# Exploring a minibinder against a DUF1579 domain-containing protein

Our target was a DUF1579 domain-containing protein from Flavobacteriales.

Target sequence: MMFKMFRFAFPLLLLFSGLMMNSPANGQASDWMFALEGTYVGRFEMPAGEGDMMRTVDARMDGKRSGAEDGFVLQFARESEDGIVKEAQMWSWNAFAGALDVTAIQDGQRNETQWYAAPKGLAVNLTRGGAVDGAAAIERLRLERLPGQLRMTKQYNLGDGEWTLQWRYILDDFVAED

Starting binder: MKTLGELVEMIIDEIERKLGRKLTPKEREELREELGRLIVFLEGGDPEEVDYDSKLEEMDDDDIAAIVDVFVKVYR

Predicted complex (target, then binder):
């Protein structure tokens, strides 16, 4: 199983590398990254199994610059059946490579990933070669900064051209009254 | 058992060691604030209500190492 999955992942990485070479706006990652700064409240959505049914729970996110220019910290909290799920992500932008290094900490587990950015209008697609349930995949995190709202949409593609939704944050700007 | 303040200072000292330089007083103050918010959040608290005298259960060494490595990248 793992050996077969590893073999199938290799062609996906080559495709991903090709996409990375065509990302001309790599030197402007700070603009879209720092546009995420703020406090947000909203919802977290994921497929509920059948048809277009979605499971939706309350969520929030705080985003804040870290260091001089290339760091950003995000703090997510969402409701779940087992209580509140909290995740911290620490982002470090490498402008030379056009890549975002992400360290995520959730429930005492640490994951380190690297994403290649493709800005497009008011959106950024972050992509990487990865795995979903043990199957090789191209993973995409789409960041959309809209007036008064931030959307973060996670999808994957098993190499067949079909994008499957994993989850979405829909986060409204929160303005503290005090 | 350490206080949050003691843990934060220990993490900053390790960050300075890996950077090979001392942080300016402004950088150190900002990093102290960032770490306090982050650790409180990871421990299930409210990052807007940071109490540096509070006692903490010991953090996982792997989480501490991850925090140190990230902030070394962003403060070099």

Every structure here was predicted, and every outcome came from comparing computed interfaces rather than from measurement.

## Trial 1: F41->W

We began on the binder's second helix with F41->W. The phenylalanine lay against target strand residues Q75, F76, K86, E87 and A88. In simulations of the complex, the variant was predicted to bind less favorably than the starting design. It could not be placed reliably, so we could only suspect that the larger ring fitted poorly.

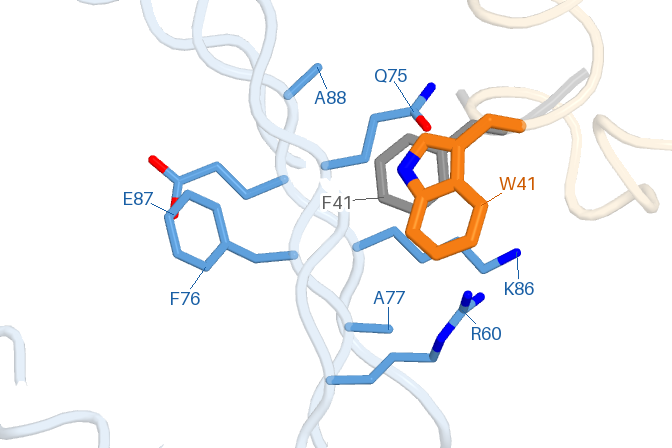
F41->W near target Q75, F76, K86 and A88, with the old side chain gray, the new one orange and target residues blue. These views use one predicted model apiece and draw its polar contacts as dashes; a bond that most other predictions lack is treated as absent in the text.

## Trial 2: F41->K

Let's talk about F41->K, which swapped that same ring for a flexible, charged chain. It was predicted to hurt binding badly. Again no dependable pose emerged, but lysine probably could not replace the broad nonpolar face that phenylalanine offered the strands.

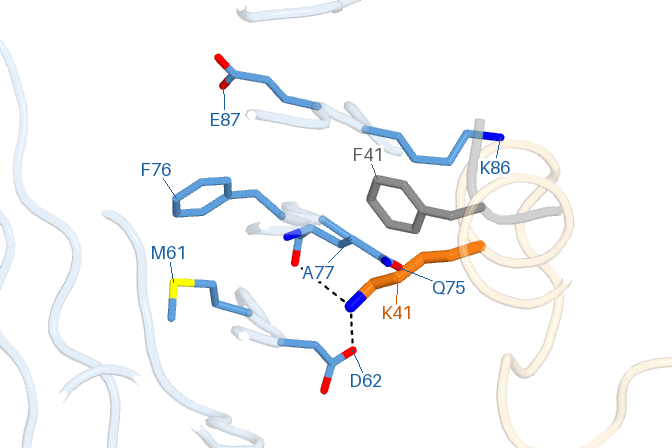
F41->K beside target Q75, F76, K86 and E87.

## Trial 3: F71->A

On the third helix, F71->A removed a ring that only grazed target S66, V73 and M90. For this mutant, predicted binding was greatly diminished, and its placement was uncertain. Such light contacts hardly explained the loss; perhaps the ring supported the binder's own fold.

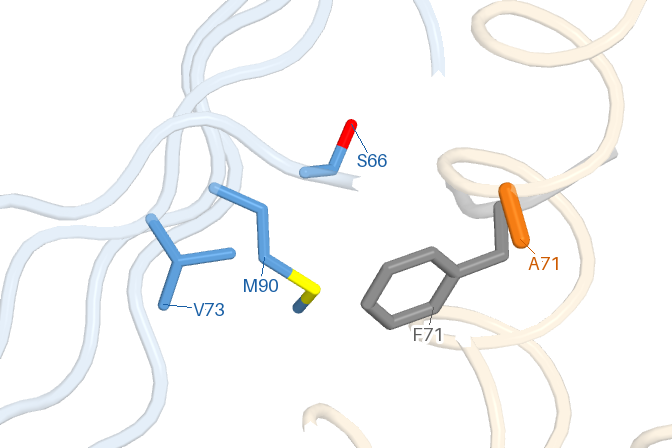
F71->A with target S66, V73 and M90.

## Trial 4: D60->E

D60->E lengthened a binder loop residue that brushed target G108. Given this substitution, the variant was expected to roughly equal the starting design in binding. The glutamate found no lasting partner, though binder V74 gained contact with target S66. Keeping the charge at the interface's edge probably changed little, and we stayed with the starting design.

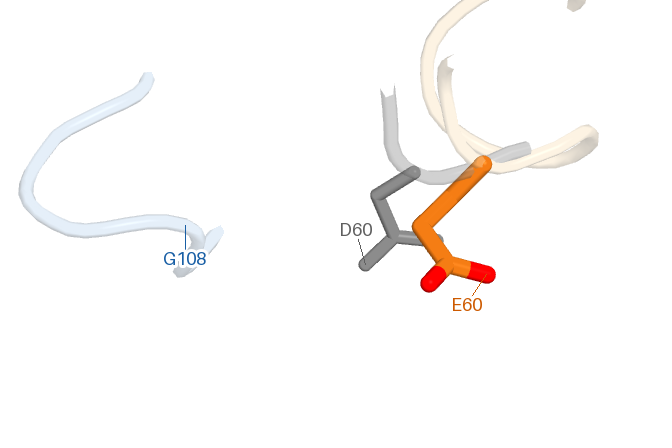
D60->E near target G108.

## Trial 5: P47->R

P47->R replaced a loop proline in faint contact with target Q75. The modelled interaction benefited, and this became the best design so far. Yet the arginine made no stable target contact, and binder G44 lost its backbone hydrogen bond to target K86. The contacts left the gain unexplained; loop flexibility or added positive charge may have mattered.

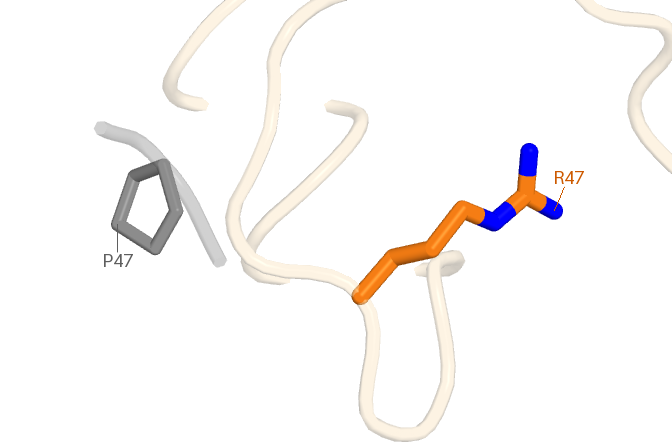
P47->R, with the old binder laid onto the new pose and no target residue near enough to draw.

## Trial 6: D69->N

With R47 in place, D69->N neutralized a third-helix residue that had no regular partner on the target. It made predicted binding much stronger, and we carried it forward. The asparagine had no regular partner either, but binder D60 and D62 formed salt bridges with target R110, and D62 also rested against it. Removing a nearby charge may have let this acidic stretch settle against the arginine.

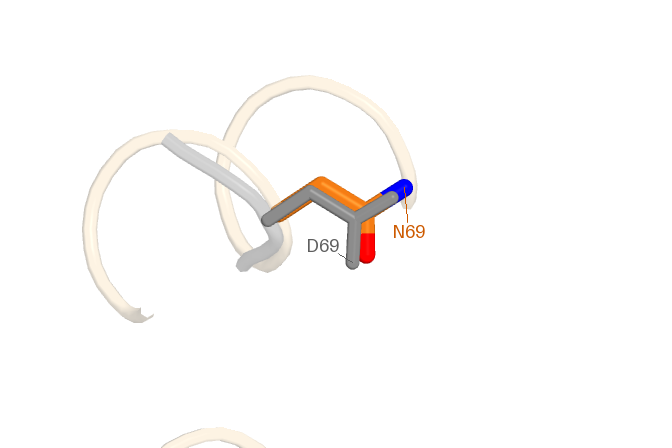
D69->N, with no target residue close enough to show.

## Trial 7: E34->A

E34->A shortened a second-helix glutamate that touched target S66 and hydrogen-bonded to it. In simulations, the variant was predicted to bind about as favorably as the best design so far. Alanine kept the touch without the bond. Binder E30, L38 and F71 gained contacts while V74 and Y75 lost some, so the changes may have cancelled. We kept E34.

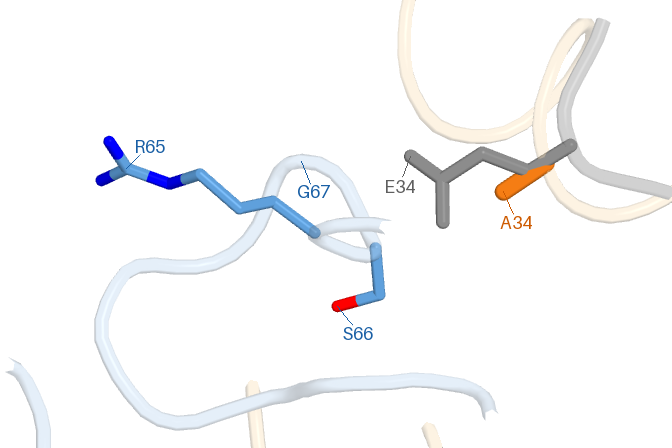
E34->A beside target R65, S66 and G67.

## Trial 8: V70->F

Now consider V70->F, which enlarged a third-helix valine sitting against target M90 and T103. It helped predicted binding and joined R47 and N69 in the best design so far. The ring left T103, kept M90, and reached target S66, G71, V73, W91 and S92. Binder V74 also traded contact with target S66 for G67 and formed a backbone-to-backbone hydrogen bond with target A68. Phenylalanine apparently covered a partly nonpolar strand surface that valine was too small to span.

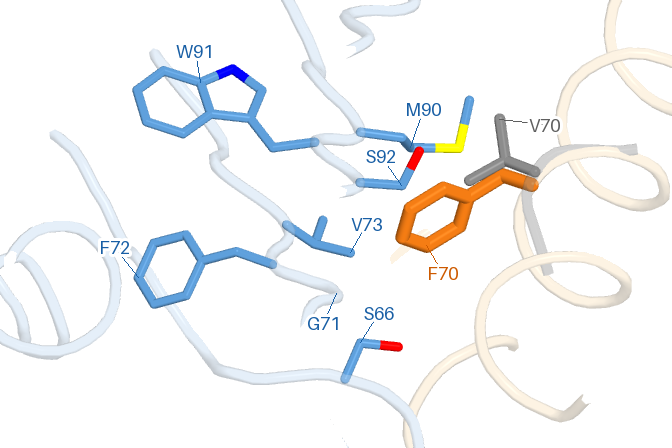
V70->F among target S66, G71, V73, M90, W91 and S92.

## Trial 9: K73->Y

One helical turn along, K73->Y replaced a lysine hydrogen-bonded to target S92. In this mutant, computed binding was essentially preserved. Tyrosine lay against target S92 and W93 and hydrogen-bonded to the W93 backbone. However, binder F41 lost a backbone hydrogen bond to target K86, and contacts shifted around binder F70 and V74. It looked like an even trade, and K73 stayed.

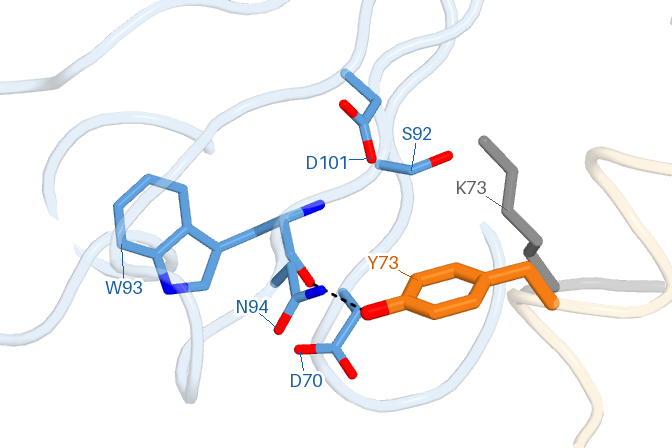
K73->Y near target S92, W93 and N94.

## Trial 10: F41->L

F41->L put a smaller nonpolar side chain in place of the ring touching target Q75, F76 and K86 through A88. With leucine there, the variant was expected to fall short of the best design so far in binding. Contacts with target F76 and E87 disappeared, as did the backbone hydrogen bond to K86. Together with tryptophan and lysine, this suggested that the site favored a flat ring of phenylalanine's size.

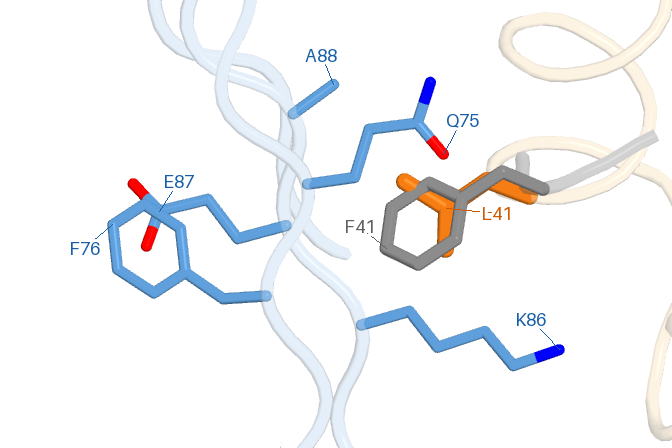
F41->L with target Q75, F76, K86, E87 and A88.

## Trial 11: D62->Q

D62->Q removed the charge from a third-helix residue that leaned on target R110 and formed a salt bridge with it. The predicted interaction was largely unaffected. Glutamine stayed against R110 and hydrogen-bonded to it, which plausibly made up for the bridge. We retained D62.

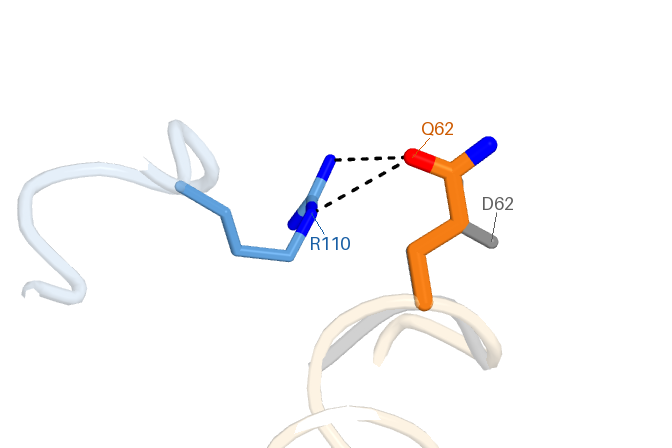
D62->Q beside target R110.

## Trial 12: L38->T

L38->T changed a second-helix leucine that lightly touched target V73, Q75, A88 and M90. It made modelled binding weaker. Threonine skimmed only V73 and Q75, while binder R37 lost contact with target K64, and binder F41 with target F76. Leucine's nonpolar bulk may have helped seat its neighbors on the helix.

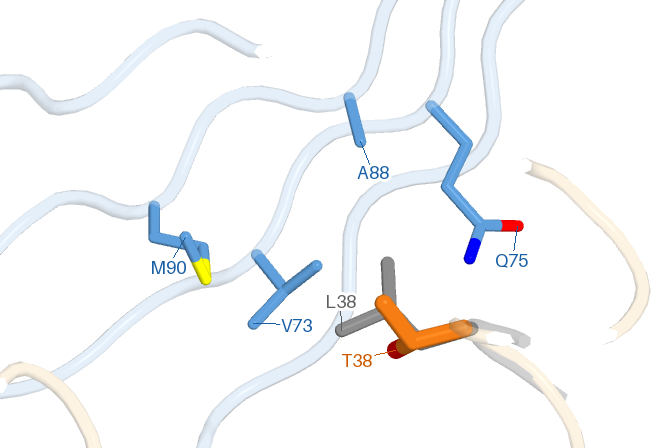
L38->T with target V73, Q75, A88 and M90.

## Trial 13: L42->D

L42->D introduced an acid where a second-helix leucine nestled against target A88 and I105. In simulations, the variant was predicted to bind far less favorably than the best design so far. Aspartate held no consistent contact, binder F41 came away from target E87 and A88, and binder R37 from target K64. This nonpolar patch probably offered a charge nothing in exchange for shedding its water.

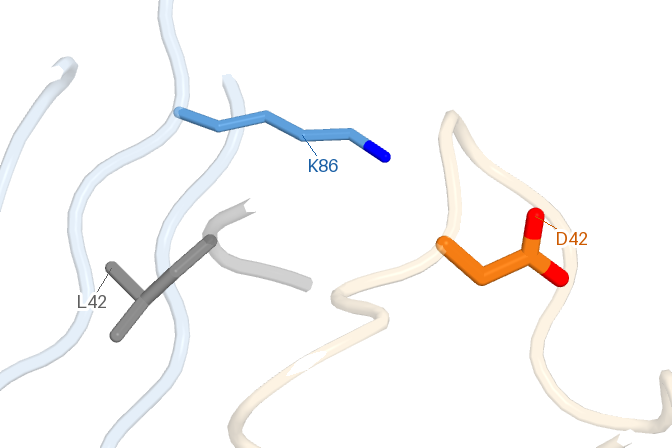
L42->D near target K86, with the old binder laid onto the new pose.

## Trial 14: L42->Y

What about L42->Y, replacing the same leucine at target A88 and I105 with an aromatic ring? It hurt predicted binding severely. Tyrosine touched target I105 and G108 but missed A88. Binder F41 lost its backbone hydrogen bond to target K86, and binder D62 its hold on target R110. The ring was probably too long for leucine's place.

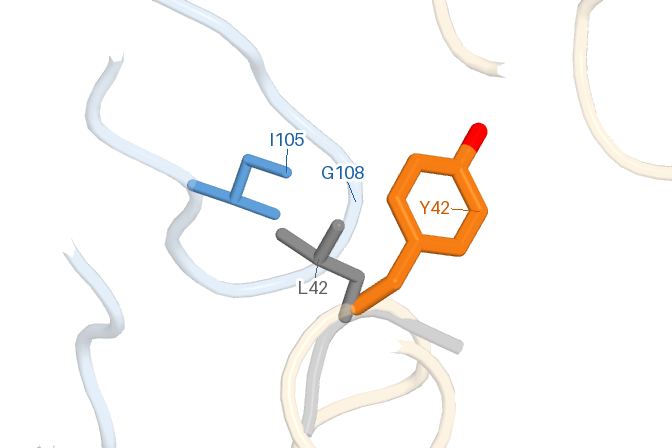
L42->Y near target I105 and G108, with the old binder laid onto the new pose.

## Trial 15: L42->W

L42->W put a still larger ring where leucine met target A88 and I105. For this mutant, expected binding was sharply diminished. Tryptophan reached target I105 and R110 and made a backbone-to-backbone hydrogen bond with G108, but it too missed A88. Despite gains elsewhere, binder R37, F41 and D62 each lost an interaction. New contacts apparently could not compensate for leucine's compact fit.

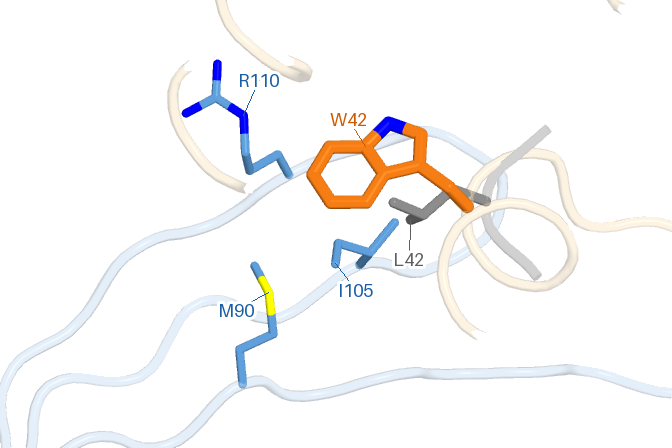
L42->W with target M90, I105 and R110.

## What the predictions favored

The best design overall combined P47->R, D69->N and V70->F. Its interface was confidently modelled, and it was predicted to bind far better than the start.

Final binder: MKTLGELVEMIIDEIERKLGRKLTPKEREELREELGRLIVFLEGGDREEVDYDSKLEEMDDDDIAAIVNFFVKVYR

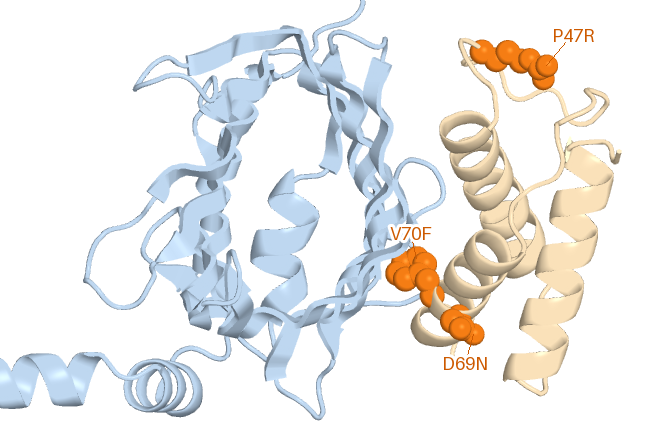
The final complex, with the target pale blue, the binder pale orange and the substituted side chains as orange spheres.

So what did this target want? The predictions favored well-fitted nonpolar side chains against its strands: phenylalanine at binder position 41 across target Q75, F76 and K86 through A88, leucine at 42 against target A88 and I105, and phenylalanine at 70 over target V73, M90 and W91. Binder L38 and F71 were worth keeping despite their light contacts.

Around that core, the predictions favored acidic or hydrogen-bonding partners for target R110, supplied by binder D60, D62 and D63. They also favored arginine at binder position 47 and neutral asparagine at 69, both apparently acting indirectly. Binder positions 34, 60, 62 and 73 each tolerated the one alternative tried. What the predictions argued against was shrinking binder L38 or F71, exchanging F41 for a larger, smaller or charged side chain, and putting an acid or a bulky ring at 42.